The target is a single-stranded DNA-binding protein from Bacillales. Its binding site for these designs lies mostly on beta strands and mixes hydrophobic side chains with several arginines.

Target sequence: MNQVALVGRITKDPILRRISEGRMQTSIILAVNRNFKNQNGEVDTDFVLCTMWGKTAENTAKHCGKGSLIGVGGRIQSRTYEREDKSRVYVTEVIGEDIRFISTKERKNTNLYGEPAVTEQQQEESNAKQHFNLPEREKEGLPIF

The starting design, an 80-residue minibinder: GPRIVRELAEYLGSYSPSEREQVLEQFLEALEAYDKEAVDNGTFQNIQPDREGNRVFITVMYLDPKGEPDLFILTIRLKQ

Structure prediction before any mutation:
């Protein structure tokens, strides 16, 4: 049996990527509060990387923006990568298979694949308003696929 | 070079030397255009390169120096 159940808040608008023909992907960081206080009387937050595929990815990206409260039902996937010396790097990831939209918030950017590079820069740069480092690739709206 | 670039290299052992060089070079270029200091001076949490044919899809989860979580994502195209 391999089951994961998380409830938490999406920390940034999801970006949808097309990996191959007909295969969509999105990854989110889910903020999950612990249900107890630490030694300092504070509730710690776990930031969990969750990956969704296919229609689940599309629906999550379409229905959720930053701050959305969702339930993630899924599984743990163990993945390996090979180093040059042939030893392995092991990575554990959460695969979201069933998403429950508990309380959604609208996306700031309606482009599911990220932001258009040029138009946003033009809209943002009054010196008084948008300062600063606006990296082209950070726009993540380069779905890069 | 930046710590995150050296960390990414640990995931590329199945790549040829030429492919690894292309991945690391394009990753560094993208990192410099994005926000190298926030990523490199932050706390690296997860890195996942995925390959589909001649494309490499990279996802990096990190906490910036202020402790805020974020993702750095990009696609790299390998030349054969």
């Amino acid at each position: 049996m391999n089951q994961v159940a998380l409830v938490g808040r999406i920390t940034k608008d999801p970006i949808l990527r097309r990996i191959s023909e007909g295969r969509m992907q999105t990854s989110i960081i889910l903020a999950v509060n612990r249900n107890f206080k630490n030694q300092n009387g504070e509730v710690d937050t776990d930031f969990v990387l969750c990956t969704m595929w296919g229609k689940t990815a599309e629906n999550t990206a379409k229905h959720c923006g930053k701050g959305s409260l969702i339930g993630v039902g899924g599984r743990i996937q163990s993945r390996t990568y090979e180093r040059e010396d042939k030893s392995r790097v092991y990575v554990t990831e959460v695969i979201g298979e069933d998403i429950r939209f508990i309380s959604t918030k609208e996306r700031k950017n309606t482009n599911l694949y990220g932001e258009p590079a040029v138009t946003e820069q033009q809209q943002e740069e009054s010196n008084a308003k948008q300062h600063f480092n606006l990296p082209e690739r950070e726009k993540e709206g380069l779905p890069i696929f | 070079g930046p710590r995150i670039v050296r960390e990414l290299a640990e995931y590329l052992g199945s790549y040829s030397p030429s492919e690894r060089e292309q991945v690391l070079e394009q990753f560094l270029e993208a990192l410099e255009a994005y926000d190298k200091e926030a990523v490199d001076n932050g706390t690296f949490q997860n890195i996942q390169p995925d390959r589909e044919g001649n494309r490499v899809f990279i996802t990096v989860m990190y906490l910036d120096p202020k402790g805020e979580p974020d993702l750095f994502i990009l696609t790299i195209r390998l030349k054969q």

At the start, the binder's first helix meets target Y81, R83 and V89, and its first strand lies against target L49, R79, Y81 and V91. Its other strands reach target R17, I19, I29 and F47.

All structures and binding effects here are computed estimates, which only experiments could confirm. Each round makes one or two substitutions in the template, meaning the best design so far, and is judged against it.

Round 1 changes L to M at position 63, in the binder's second strand, where leucine only grazes target F47. The variant ranks better and becomes the template. Methionine rests against F47 and, as the pose shifts, binder F57 gains contact with target R17. The longer, more flexible side chain probably reaches the aromatic ring more easily.

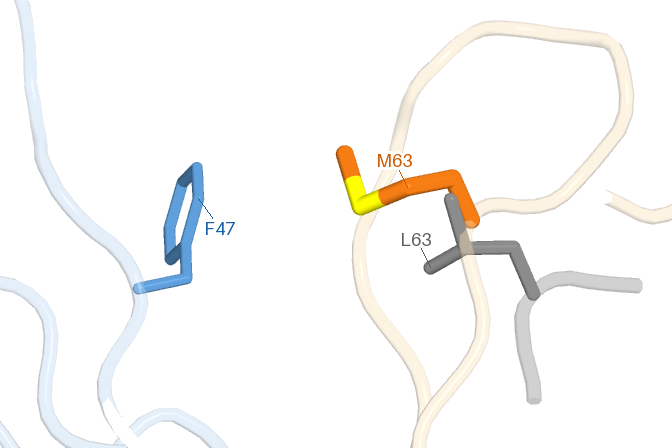
L to M at position 63, with the old side chain in gray, the new one in orange and target F47 in blue. Throughout, dashed lines are the polar contacts of just the one model drawn; the text counts only contacts that most of the models share.

Round 2 tries L to P at position 74, a loop residue that brushes target R17. This ranks far worse, so the template stays. The proline backbone hydrogen bonds to R17, but the binder sits in a different pose. Proline restricts the backbone, which may favor a poorer arrangement in this sequence context.

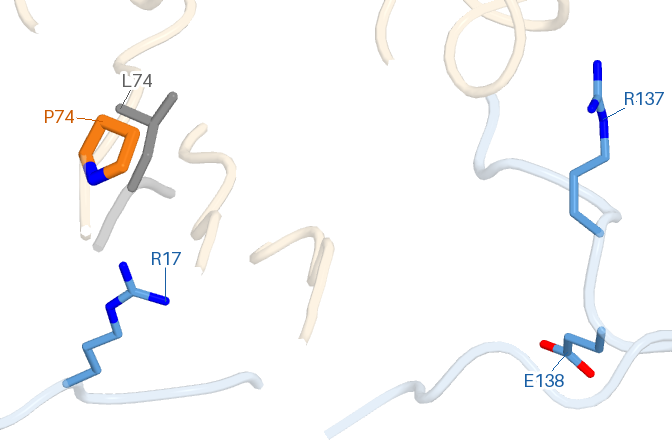
L to P at position 74, with target R17, R137 and E138.

Round 3 pairs Q to I at position 48 with I to E at position 73. The first-strand glutamine hydrogen bonds to target R79 and touches V91, while the loop isoleucine leans on target R17. The ranking is essentially unchanged, and neither is kept. Binder I48 contacts target V91 and E93, and binder E73 and E52 form salt bridges with target R17 and R23, respectively. Exposed charge pairs may gain little over their interactions with water.

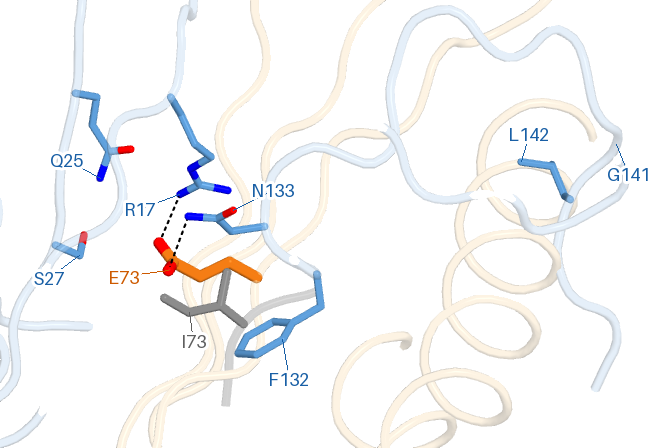
I to E at position 73, with target residues including R17, Q25 and S27.

Round 4 changes Q to V at position 48 and P to I at position 49. The glutamine engages target R79 and V91, and the neighboring proline lies on target Y81. The pair is predicted to boost binding and is carried forward. Binder V48 packs against target R79, while the backbone of binder I49 hydrogen bonds to target R79 and Y81, with packing on Y81 preserved. Beta-branched residues suit strands, and replacing proline frees a backbone NH, so either substitution could contribute.

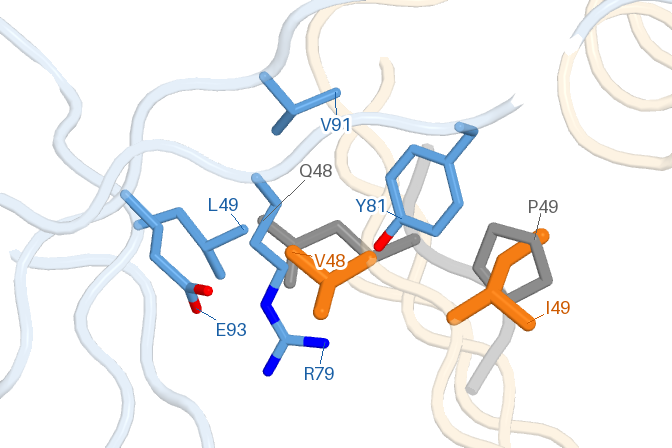
Q to V at position 48 and P to I at position 49, with target R79, Y81, V91 and E93.

Round 5 combines L to P at position 74 with T to N at position 75, where the loop enters the fourth strand. Both old residues touch target R17 only lightly. The combination ranks better and is the new template. Binder N75 hydrogen bonds to R17, while P74 only skims it, and binder P69 and I73 gain contact with target T11 and I15, respectively. Given round 2, the proline seems to depend on context, whether the asparagine or the altered first strand.

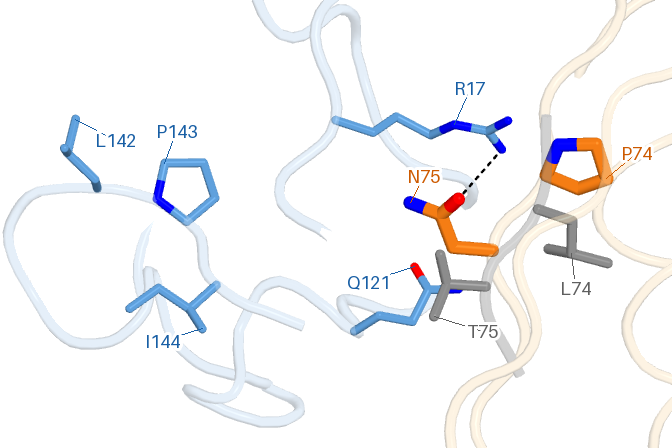
L to P at position 74 and T to N at position 75, with target R17 and Q121.

Round 6 makes I to Q at position 58 and R to L at position 77. The second-strand isoleucine hydrogen bonds through its backbone to target R17, and the fourth-strand arginine grazes target Q121. The variant ranks far worse and is dropped. It cannot be placed reliably on the target, so contacts offer no explanation.

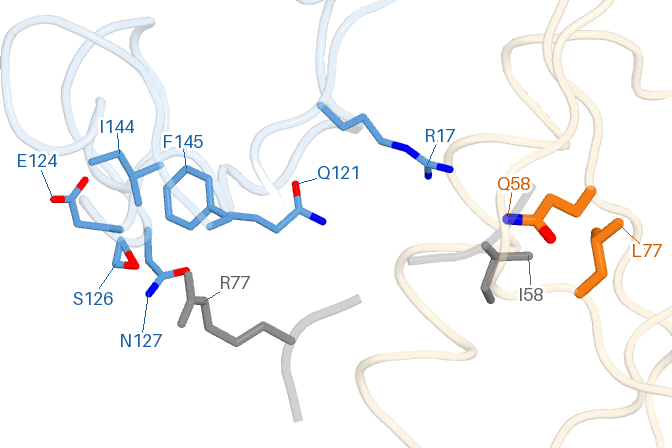
I to Q at position 58 and R to L at position 77, laid onto the template's pose, with target R17 and Q121.

Round 7 joins E to G at position 10 with I to H at position 47. The first-helix glutamate forms a salt bridge with target R83, and the first-strand isoleucine brushes target Y81 and V91. Together they are predicted to diminish binding greatly, and both are discarded. No dependable pose emerges. Glycine removes the charge and may loosen the helix, but the histidine could also be responsible.

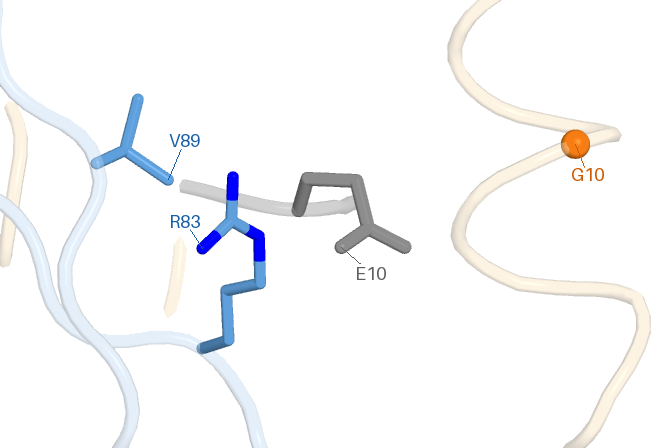
E to G at position 10, laid onto the template's pose, with target R83 and V89.

Round 8 changes V to I at position 48 and R to K at position 77. Valine sits against target R79 and E93, and arginine just reaches target Q121. The result ranks level with the template, which stays. Isoleucine adds contact with target V91, lysine finds no lasting partner, and binder R20 loses its packing against target E84. Small gains and losses may cancel.

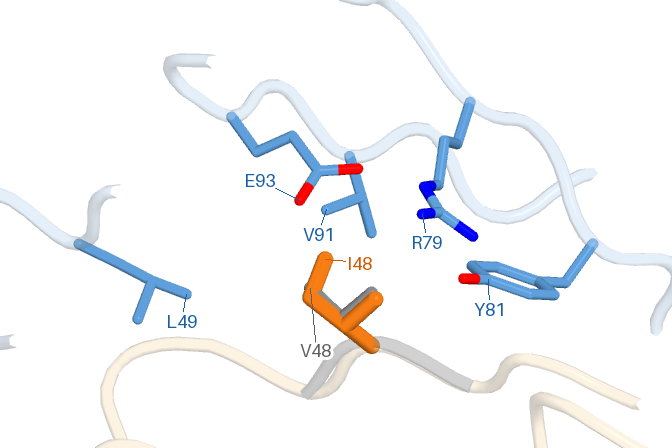
V to I at position 48, with target R79, V91 and E93.

Round 9 tests I to W at position 47, where isoleucine has only marginal contact with target Y81 and V91. It ranks far worse and is set aside. There is no trustworthy pose to inspect. With round 7, this suggests that the isoleucine supports the binder's own structure in a way that ring-bearing side chains cannot.

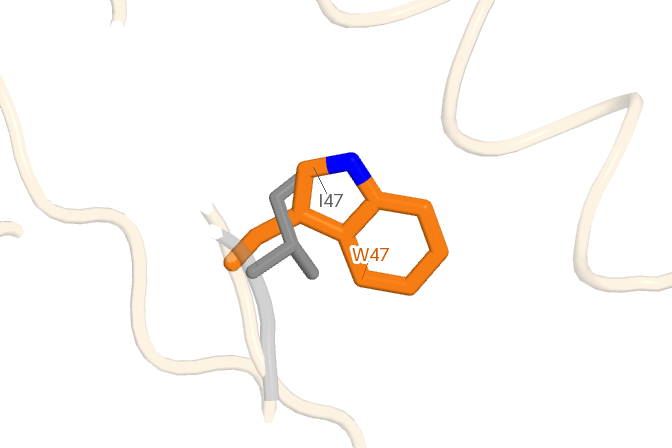
I to W at position 47, laid onto the template's pose, with no target residue near enough to draw.

Round 10 brings Y to F at position 11 and P to E at position 74. The first-helix tyrosine nestles against target Y81, V89 and V91, and the proline skims target R17. This pair ranks worse and is not kept. Both new residues retain those contacts, but binder F57 loses its packing on target R17, as does binder P69 on target T11. A changed loop shape could explain this, though the missing hydroxyl may also matter.

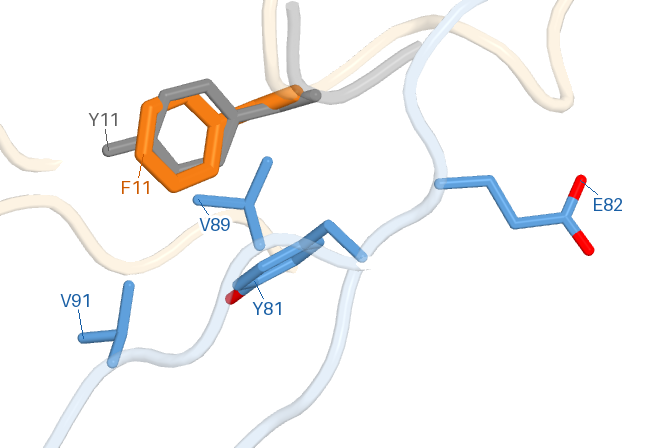
Y to F at position 11, with target Y81, E82, V89 and V91.

Round 11 makes I to L at position 49. Isoleucine lies on target Y81, and its backbone hydrogen bonds to target R79 and Y81. The substitution is predicted to diminish binding sharply, so isoleucine stays. The variant has no reliable placement. Since the two side chains are isomers, shape is the likely issue: branching next to the backbone may help hold the strand extended.

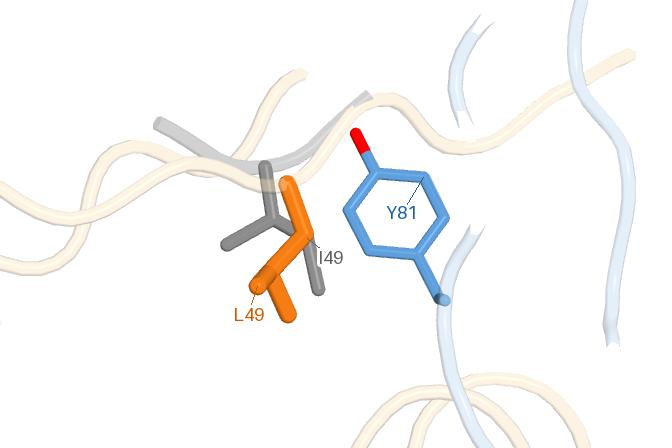
I to L at position 49, laid onto the template's pose, with target Y81.

Round 12 takes R to K at position 77 alone, replacing the arginine that grazes target Q121. The ranking hardly moves, and the template stands. Lysine makes no persistent target contact, so the touch on Q121 appears dispensable. By comparison, the isoleucine of round 8 also looks neutral.

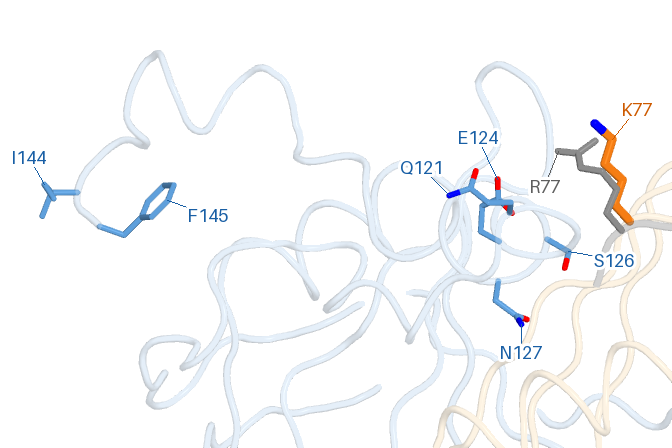
R to K at position 77, with target Q121, E124 and F145.

Round 13 tries R to I at position 77, removing the charge beside target Q121. Predicted binding is about the same, and arginine is retained. Isoleucine has no steady partner on the target, although binder D70 gains packing against target K12. A positive charge seems unnecessary at position 77.

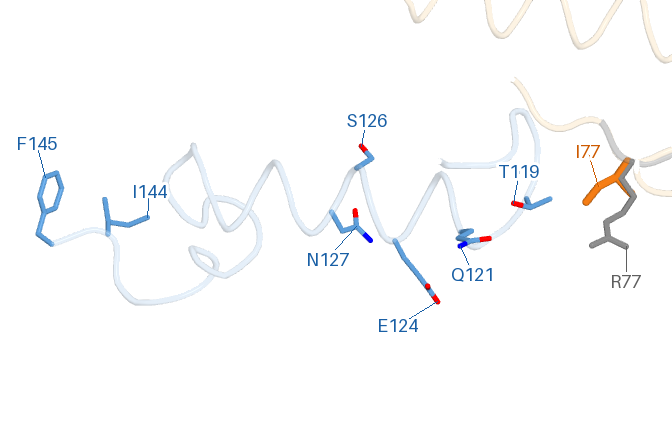
R to I at position 77, with target T119, Q121 and E124.

Round 14 changes N to W at position 75, where asparagine hydrogen bonds to target R17. The design ranks far worse and is dropped. Its position on the target is uncertain. Plausibly, the bulky indole cannot reproduce the small amide's hydrogen bond and crowds the space around R17.

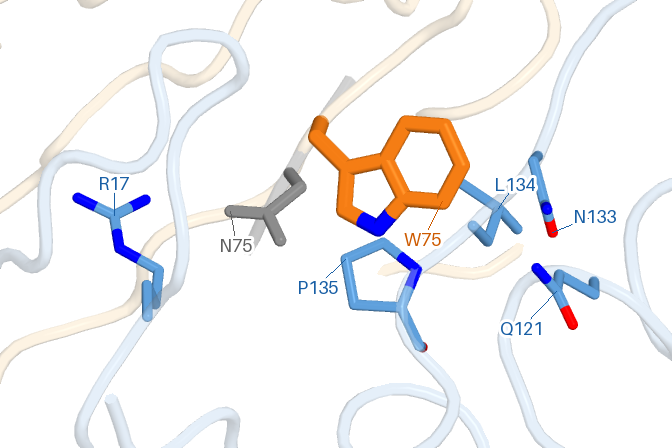
N to W at position 75, with target R17, Q121 and L134.

Round 15 couples V to Y at position 48 with P to E at position 74. Valine contacts target R79 and E93, and proline brushes target R17. The pair is predicted to diminish binding greatly and is discarded. Tyrosine spreads over target L49, R79, V91 and E93 and hydrogen bonds to the backbone of target T92, yet binder D50 loses contact with target W53. The large ring may displace the strand. The glutamate, which still only skims R17, also appears in round 10 and may share the blame.

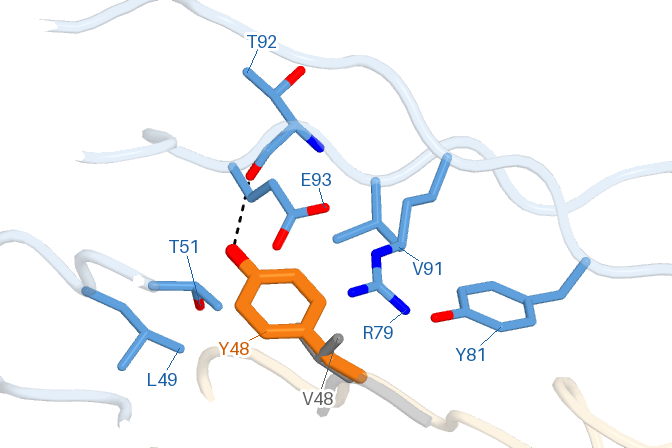
V to Y at position 48, with target L49, R79, V91, T92 and E93.

Round 16 tests R to W at position 55, where the second-strand arginine hydrogen bonds to the backbone of target I19. This ranks far worse, leaving the template in place. Tryptophan lies against target I19 and L134 in a different pose. The lost hydrogen bond probably helps align the binder in a way that hydrophobic contact does not.

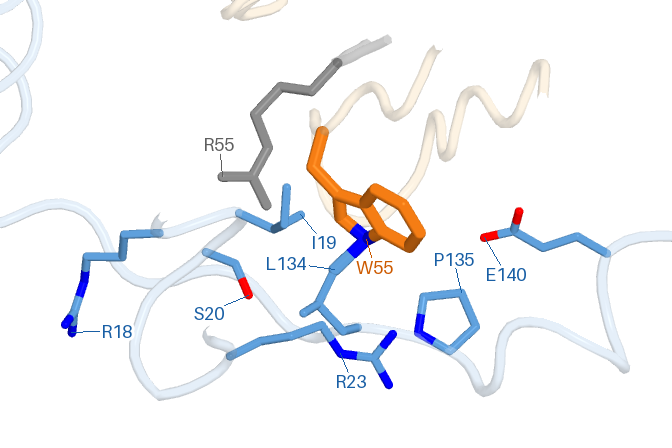
R to W at position 55, with target I19, S20 and L134.

Round 17 makes I to A at position 58 and T to K at position 59. Both old residues hydrogen bond to target R17, the isoleucine through its backbone. The variant ranks far worse and is set aside. No credible pose is found. Lysine may repel R17, and alanine may weaken the strand, but their effects cannot be separated.

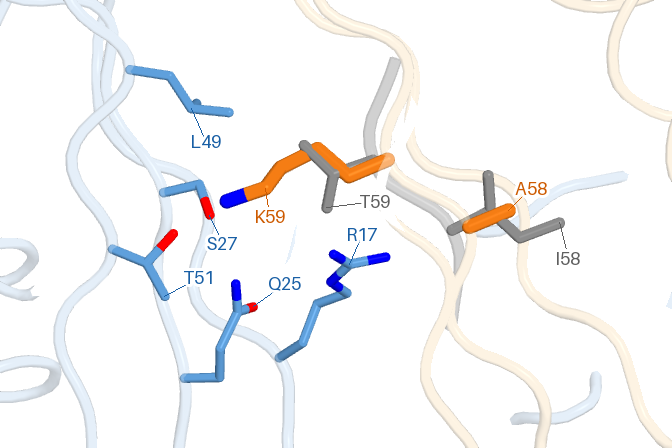
I to A at position 58 and T to K at position 59, laid onto the template's pose, with target R17, Q25 and S27.

Round 18 isolates R to L at position 77, at the light contact with target Q121. It ranks on a par with the template and is not adopted. Leucine rests against target E120, to no evident benefit. Its neutrality points to I to Q at position 58 as the likely cause of the drop in round 6.

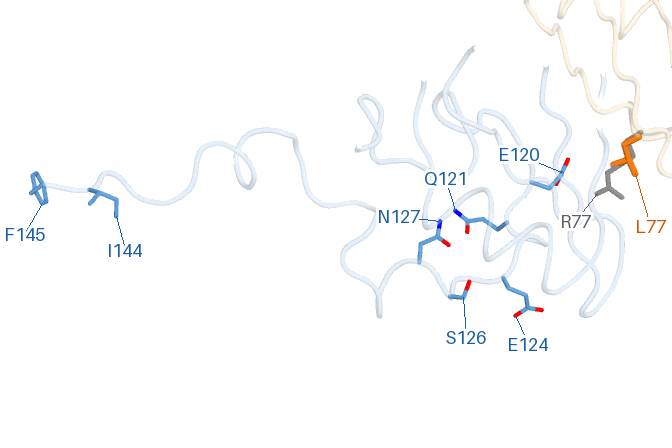
R to L at position 77, with target E120, Q121 and E124.

The best design overall is the template from round 5, which ranks far better than the start and has a confidently predicted interface. It carries binder V48, I49, M63, P74 and N75.

Its sequence: GPRIVRELAEYLGSYSPSEREQVLEQFLEALEAYDKEAVDNGTFQNIVIDREGNRVFITVMYMDPKGEPDLFIPNIRLKQ

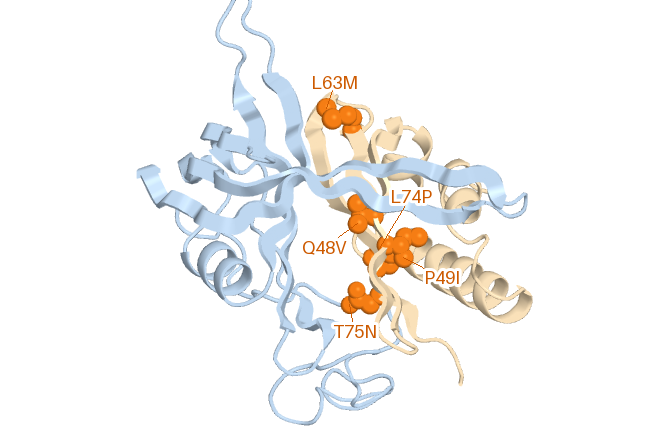
The whole final complex, with the target in pale blue, the binder in pale orange and side chains that differ from the start as orange spheres.

The predictions favor a binder that holds three parts of this target. Around target R79 and Y81, they favor beta-branched strand residues: valine or isoleucine at binder position 48, and isoleucine at 49, where even leucine fares badly. Nearby, binder Y11 supplies aromatic packing, and the acidic binder residues E10 and D50 pair with target R83 and R79.

Around target R17 and I19, they favor hydrogen bonds from binder R55, the small polar T59 and N75, and the backbone of I58, with F57 and I73 packing alongside. Over target I29 and F47, they favor a hydrophobic cover of binder M61, M63, P69 and L71, with methionine preferred to leucine at 63.

Binder position 77 tolerates every residue tried, whereas proline at 74 is favored only in the company of other substitutions. The predictions argue against tryptophan at binder positions 47, 55 and 75 and against replacing binder I58. Less certainly, since they are tested only in pairs, they also disfavor glycine at 10, phenylalanine at 11, histidine at 47, tyrosine at 48, lysine at 59 and glutamate at 74.